Q: The target is CcdB, a bacterial toxin that poisons DNA gyrase. Which part of it does this 87-residue helical minibinder cover?
The target: MARFDVYSTPIADERRHTPFWLDVQANHLQPLTTRVILPLRRTSSRQQVTQRLNPEFEIEGTRVFADTANIATYPIALLRRPVASLKHERLAIDDALDFLFAGY
The starting binder: SYEEEFLESLEYFKNSKDKVEAVKEVRKLAKNPDMVEFAMKYLESSGNEEGADYFADFAALSLQPNPDLEKAAKAFDKVVKSVEAHQ

In silico complex, binder last:
Amino acid sequence: MARFDVYSTPIADERRHTPFWLDVQANHLQPLTTRVILPLRRTSSRQQVTQRLNPEFEIEGTRVFADTANIATYPIALLRRPVASLKHERLAIDDALDFLFAGY
Amino acid sequence: SYEEEFLESLEYFKNSKDKVEAVKEVRKLAKNPDMVEFAMKYLESSGNEEGADYFADFAALSLQPNPDLEKAAKAFDKVVKSVEAHQ
């Protein structure tokens, strides 16, 4: 598993609105047994979003946005179904995290 | 041991009349990542893949800031039933 890997959400009832989880934890922190996760929510199910805090992506034909303010940690064992990588979108994701934590 | 704690939690929940109250106790399983890893491996190694999916659902629900205890209880009940089906 690596930073920017995308998984199907393990919460069955939430998959309709939050189909994926995005791993944003740095790769060199491998001794940890948890990962830092951003939910990826369907754009069709939610509010208008700013591109900077809530960057948009397409995963398996579904348009989603990163719900960056809802960042959380989860045990690694819950990340069972890798479906994609957003490594090519790292600048937008890193910028969203910078905006969340520092306001720039 | 993790195995004793896991199996005791399954039995405790199974025998409870109030599943929502019972899940408040068994949610403790989700707070220790090593316990979560043990439970997932235990279910997978016994060929109970659906039970592992139900446990992952339960654990992720339990870790939400304001968890929906009814949904968590339903997910854990499915774990219990899946284990019984694989005995």

A: It covers a mixed patch. The target offers greasy surface at I11, W21, P75 and L78, a basic pair at R80 and R81, and an acidic spot at D13 and E14. In the starting model, the binder's V36, M40, A59, L61 and L63 supply nonpolar contacts, while E44, E49 and D53 form salt bridges with R80. D57 lies against I11, and K71 pairs with D13. All of this is computed: the structures and the outcomes both come from a model's judgement of the interface, not from a binding experiment.

Q: Trial 1 is A39->I/A60->G. Binder residue 39 is on helix 3 without a steady target contact; A60, on helix 4, rests on the target's I11 and W21. What happens?

A: The pair is predicted to improve binding, and it becomes the baseline. I39 still has no steady contact, and G60 only grazes I11, Y74 and L78. Less contact with a better prediction may mean that this spot is tight, but the two substitutions are not separated.

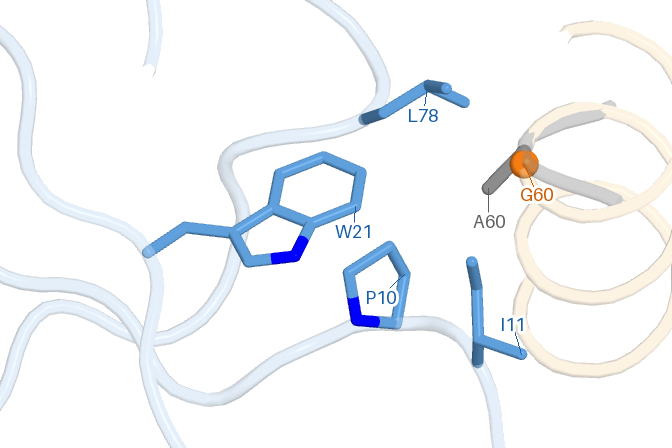
A60->G beside target residues P10, I11, W21 and L78, with the old side chain in gray, the new one in orange and the target in blue. In every panel, a dashed line is a polar contact in that particular model; the text follows the consensus of the predictions, so the two can differ.

Q: Trial 2 is E49->Y/K71->H. E49 bridges to the target's R80 from helix 4, and K71 to D13 from helix 5. Does the interface hold without those charges?

A: The change is predicted to be severely damaging, so the baseline stays. Y49 finds no steady partner and H71 only brushes D13. Two salt bridges disappear, a likely cost, since neutral tyrosine cannot replace glutamate's charge and histidine is at best weakly charged. Which loss matters more is unresolved.

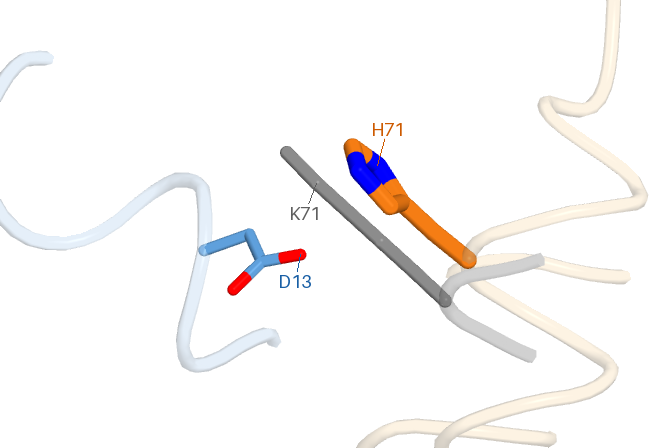
K71->H beside target residue D13.

Q: Trial 3 is E44->K alone. E44, on helix 3, forms a salt bridge with the target's R80. What does reversing its charge do?

A: It is predicted to impair binding, and the baseline is kept. K44 puts a positive charge close to positive R80, and repulsion is the probable reason. M40's contacts with A77 and R80 and E49's bridge to R80 vanish as well.

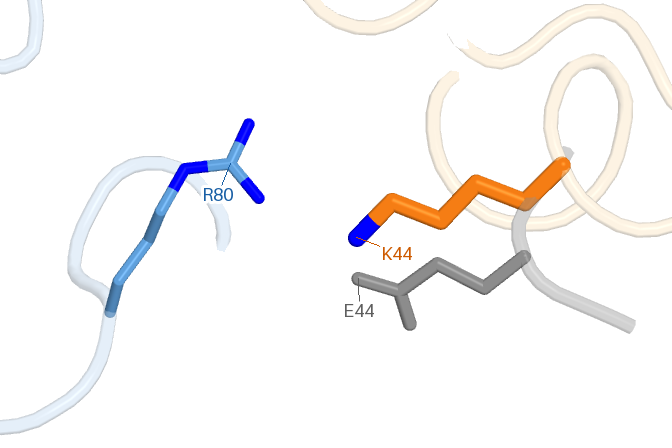
E44->K beside target residue R80.

Q: Trial 4 is A56->V. A56 sits on helix 4, lightly touching the target's P10 and L78. Does a larger nonpolar side chain help there?

A: No, it is predicted to be damaging, though not drastically, and is not carried forward. V56 does press more fully against P10 and L78, but E49 loses its bridge to R80 and D53 its bridge to R81. The added bulk may disturb those charged contacts.

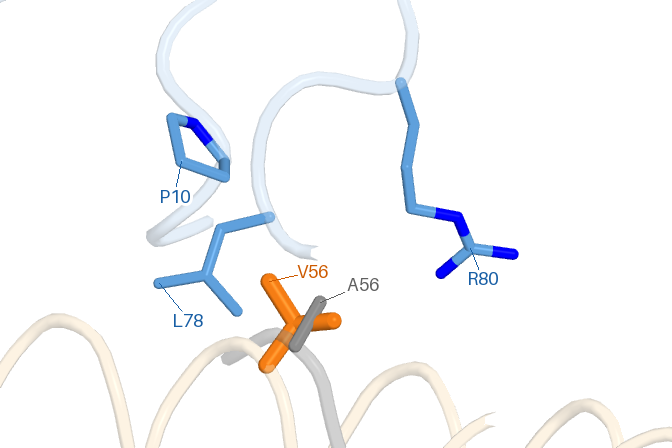
A56->V beside target residues P10, L78 and R80.

Q: Trial 5 is V36->T/A59->Y. V36 meets the target's P75 from helix 3, and A59 meets L78 from helix 4. How do a more polar residue and a much larger one fare?

A: Together they are predicted to impair binding heavily, and the baseline is unchanged. The model no longer places the binder reliably, so the new contacts cannot be read. Threonine's polarity and tyrosine's size are both plausible problems against this greasy surface, but the trial cannot divide the blame.

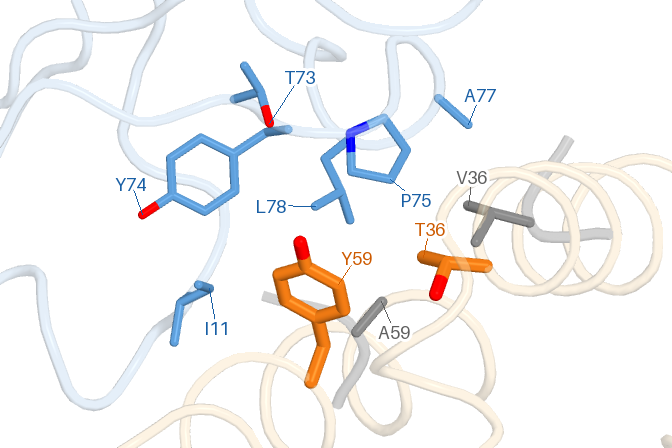
V36->T and A59->Y beside target residues I11, T73, Y74, P75, A77 and L78.

Q: Trial 6 is E25->V/G60->A. Residue 25 is on helix 2, without a steady target contact; the other substitution puts alanine back at 60. Is the methyl group welcome?

A: The pair is predicted to be damaging, and the baseline keeps G60. A60 regains its contacts with I11 and W21, while K71 loses its salt bridge with D13. That fits a tight spot at 60, although E25->V may contribute.

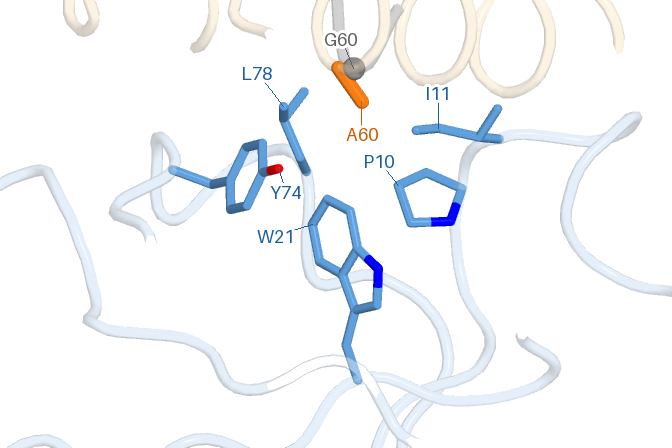
G60->A beside target residues P10, I11, W21, Y74 and L78.

Q: Trial 7 is M35->Q/D57->S. M35 is on helix 3 with no steady target contact. D57, on helix 4, lies against the target's I11 and A12, and its side chain hydrogen-bonds to the backbone of A12. Can serine take over?

A: This is predicted to be strongly advantageous, and the design becomes the baseline. S57 keeps the hydrogen bond to A12's backbone but gives up the packing. Nearby, Q64 now reaches I11 and E14, and P65 settles on A72, while K71's bridge to D13 is lost. Removing a negative charge near the target's acidic D13 and E14 may help, though M35->Q shares the result.

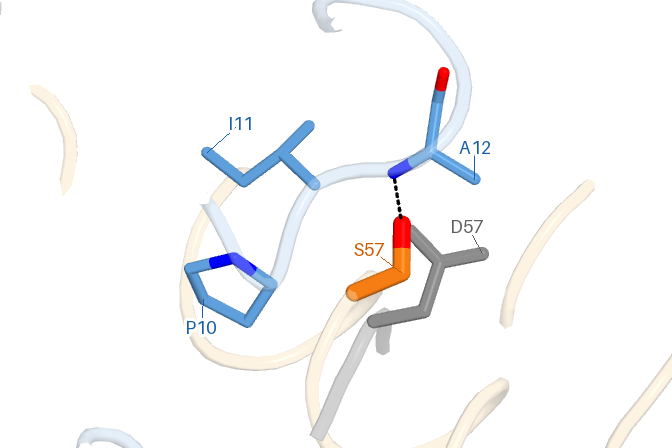
D57->S beside target residues P10, I11 and A12.

Q: Trial 8 is G60->I/Q64->N. G60 grazes I11, W21, Y74 and L78 of the target; Q64, in the loop after helix 4, touches I11 and hydrogen-bonds to E14. What do a bulky residue and a shorter amide do?

A: Binding is predicted to be badly impaired, and the baseline stands. The pose becomes too uncertain to interpret. Isoleucine's bulk is a reasonable suspect, but this trial does not isolate it from the change at 64.

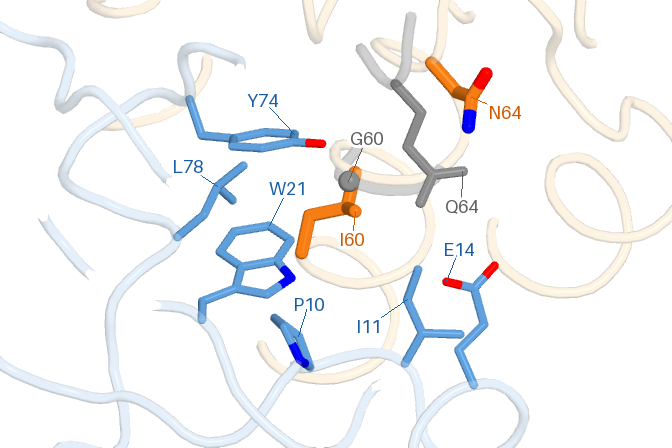
G60->I and Q64->N beside target residues P10, I11, E14, W21, Y74 and L78.

Q: Trial 9 is A56->Q/K71->F. A56 brushes the target's P10 and L78, and K71 lies against D13. Does either position accept such a different side chain?

A: Not in this combination, which is predicted to be highly damaging and is dropped. No dependable placement remains. Glutamine is larger and more polar than alanine beside P10 and L78, and phenylalanine cannot offer D13 a positive charge; either could contribute.

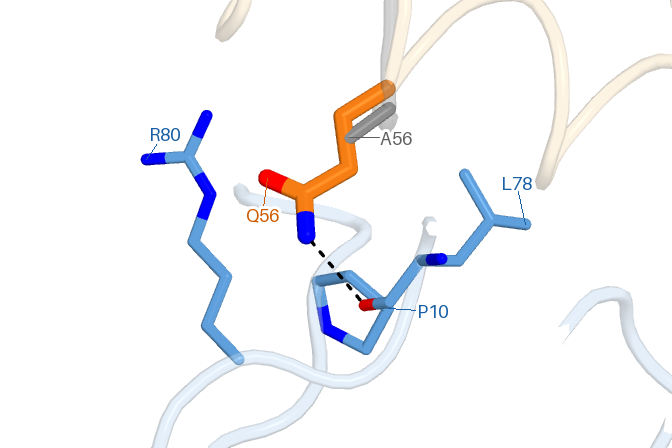
A56->Q beside target residues P10, L78 and R80.

Q: Trial 10 is E37->F/A56->F. E37, on helix 3, skims the target's A77, and A56 is again the helix 4 residue near P10 and L78. Could two aromatic rings use this greasy surface?

A: They are predicted to impair binding greatly, and the baseline remains. The model loses confidence in the complex, so no contacts explain the drop directly. Ring size at 56 is a likely difficulty, with the effect of E37->F unknown.

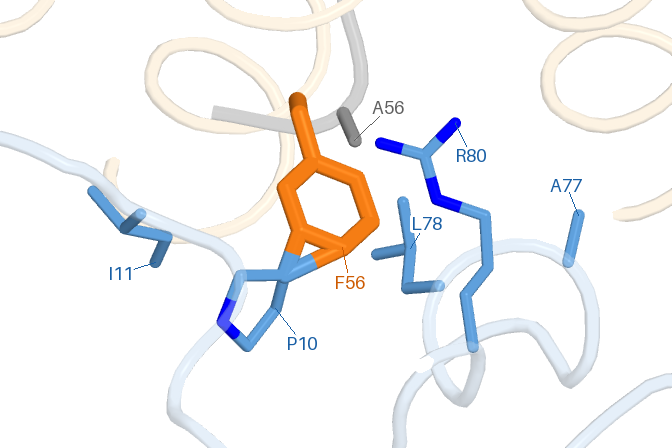
A56->F beside target residues P10, I11, A77, L78 and R80.

Q: Trial 11 is G60->I by itself, facing the target's I11, W21, Y74 and L78. What does the single substitution show?

A: It is predicted to be very damaging on its own, so G60 stays in the baseline. I60 gains packing on P10, I11, W21, Y74 and L78, yet P33 loses T34, Q64 loses I11, and S57 loses its hydrogen bond to A12's backbone. The side chain is probably too large for the space, pushing neighbours out of place.

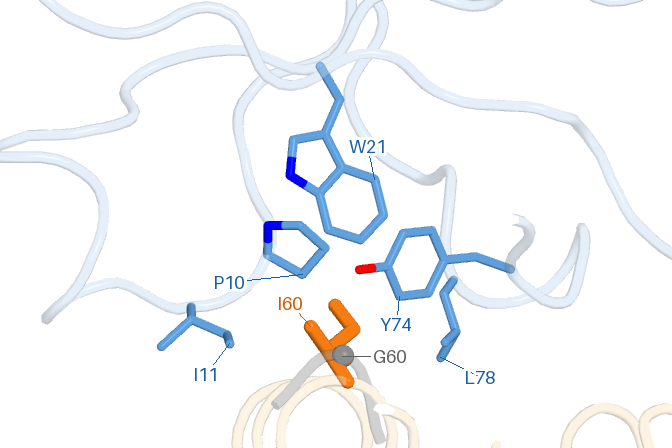
G60->I beside target residues P10, I11, W21, Y74 and L78.

Q: Trial 12 is D34->N/L63->M. D34, on helix 3, just reaches the target's T33; L63, at the end of helix 4, packs against Y74 and P75. Are these mild swaps harmless?

A: Far from it: the pair is predicted to impair binding strongly, and the baseline holds. N34 and M63 keep the same partners, while Q64 loses I11 and P65 loses A72. Those contacts do not fully explain so large a drop, nor show which substitution causes it.

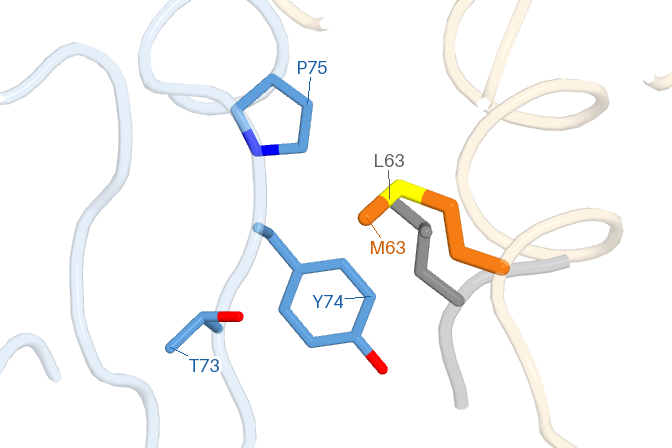
L63->M beside target residues T73, Y74 and P75.

Q: Trial 13 is M40->F/S57->M. M40 packs against the target's R80 from helix 3, and S57 hydrogen-bonds to A12's backbone. What follows from enlarging both?

A: A large predicted loss, and neither is carried forward. The pose is no longer trustworthy. Methionine at 57 cannot make serine's side-chain hydrogen bond, which may be part of the cause, but M40->F is not tested separately.

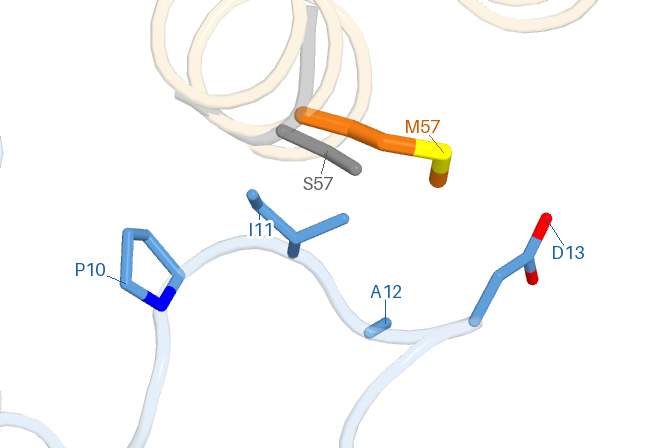
S57->M beside target residues P10, I11, A12 and D13.

Q: Trial 14 is A30->L. A30, on helix 2, only skims the target's P75. Does a longer nonpolar side chain find more to hold?

A: It is predicted to be tolerated, with essentially no change, so the baseline stays as it is. L30 has no steady target contact. M40 gains A77, while P33 loses P75 and Q64 loses I11, a mixed exchange that suits a neutral result.

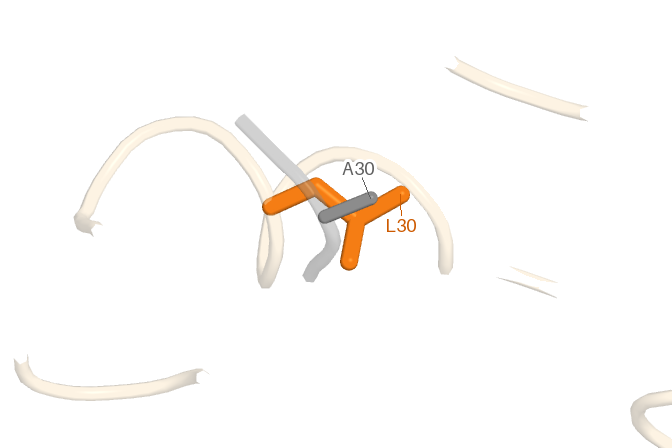
A30->L, with no target residue close enough to be drawn.

Q: Trial 15 is A52->S. A52 is on helix 4, at the edge of the target's R80. What does a small hydroxyl do there?

A: It is predicted to be advantageous, and the design becomes the baseline. S52 hydrogen-bonds to R80, a polar partner that alanine's side chain cannot engage, which probably helps. P33 also gains T33, M40 gains A77, and S57 adds a hydrogen bond to P10's backbone, although Q64 loses I11.

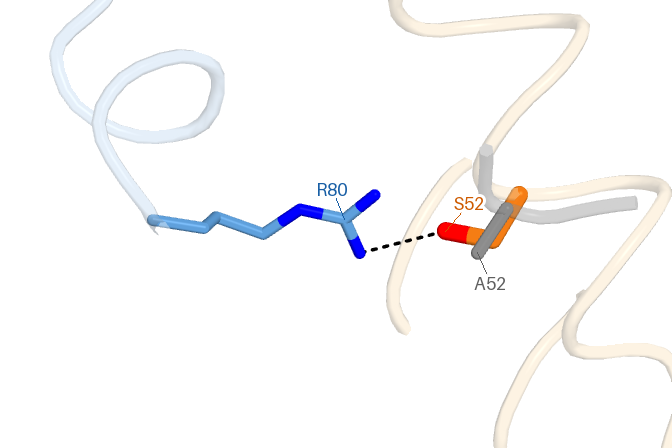
A52->S beside target residue R80.

Q: Trial 16 is A56->I/S57->I. These helix 4 neighbours sit by the target's P10, A12, L78 and R80, with S57 hydrogen-bonding to the backbone of P10 and A12. Does a greasier pair suit them?

A: The pair is predicted to be profoundly damaging, and the baseline is retained. The model offers no reliable pose. Isoleucine adds bulk at 56 and removes the hydrogen-bonding group at 57, so both changes are suspects.

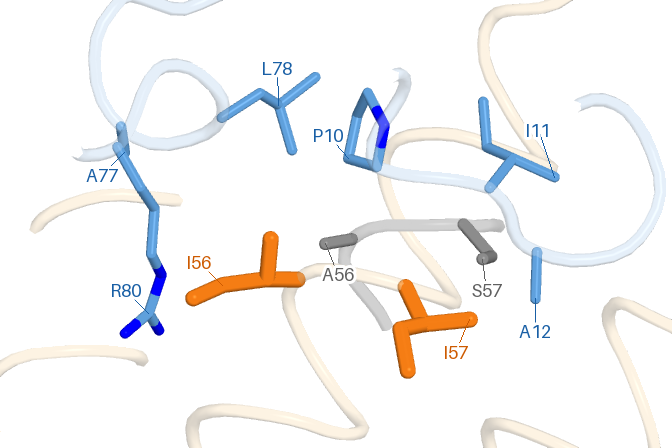
A56->I and S57->I beside target residues P10, I11, A12, A77, L78 and R80.

Q: Trial 17 is D53->E. D53, on helix 4, forms salt bridges with both R80 and R81 of the target. Does the longer acid do as well?

A: About equally well: it is predicted to be tolerated, without a gain, so D53 remains. E53 keeps the bridge to R81 but not the one to R80, and S57 loses P10's backbone. The retained negative charge may explain why so little changes.

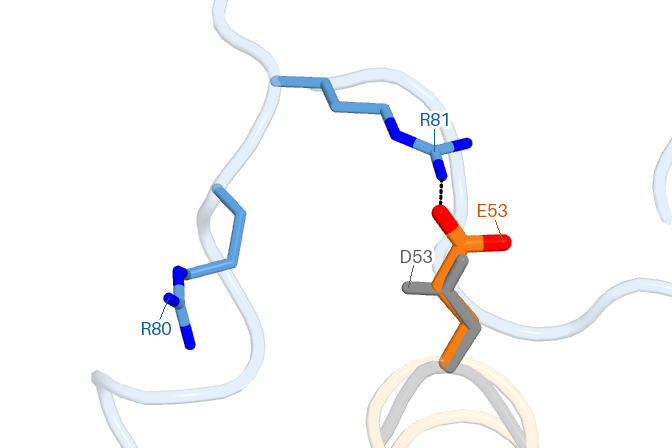
D53->E beside target residues R80 and R81.

Q: Which design is best overall, then?

A: The baseline set in trial 15, predicted to bind far better than the start. It carries M35->Q, A39->I, A52->S, D57->S and A60->G.
The best design: SYEEEFLESLEYFKNSKDKVEAVKEVRKLAKNPDQVEFIMKYLESSGNEEGSDYFASFAGLSLQPNPDLEKAAKAFDKVVKSVEAHQ

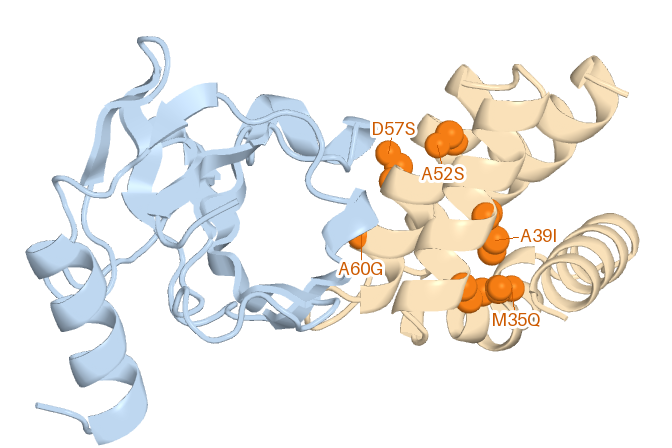
The whole final complex, with the target in pale blue, the binder in pale orange and the side chains that differ from the start as orange spheres.

Q: What does this target want from a binder?

A: The predictions favor negative charge facing R80 and R81. E44 should stay acidic, D53 can be aspartate or glutamate, and a small hydroxyl at 52 adds to the grip on R80. They also favor a close nonpolar fit: V36 and P33 by P75, M40 by A77 and R80, L61 on I11, and L63 on Y74 and P75. The changes at 36, 40 and 63 came in pairs, so how strict those positions are remains open.

Where helix 4 runs close to the target, small is favored. Alanine at 56 outdoes every larger residue tried, though only valine was tested alone. Glycine suits 60, where isoleucine alone is very damaging despite touching more of the target. At 57, a small polar serine that reaches the backbone of P10 and A12 looks best, with its partner substitutions a caveat. K71's bridge to D13 is less clearly needed, since it is lost in the strongly improved trial 7. The things to avoid are positive charge near R80 and bulk at 56 or 60: more contact is not automatically better binding.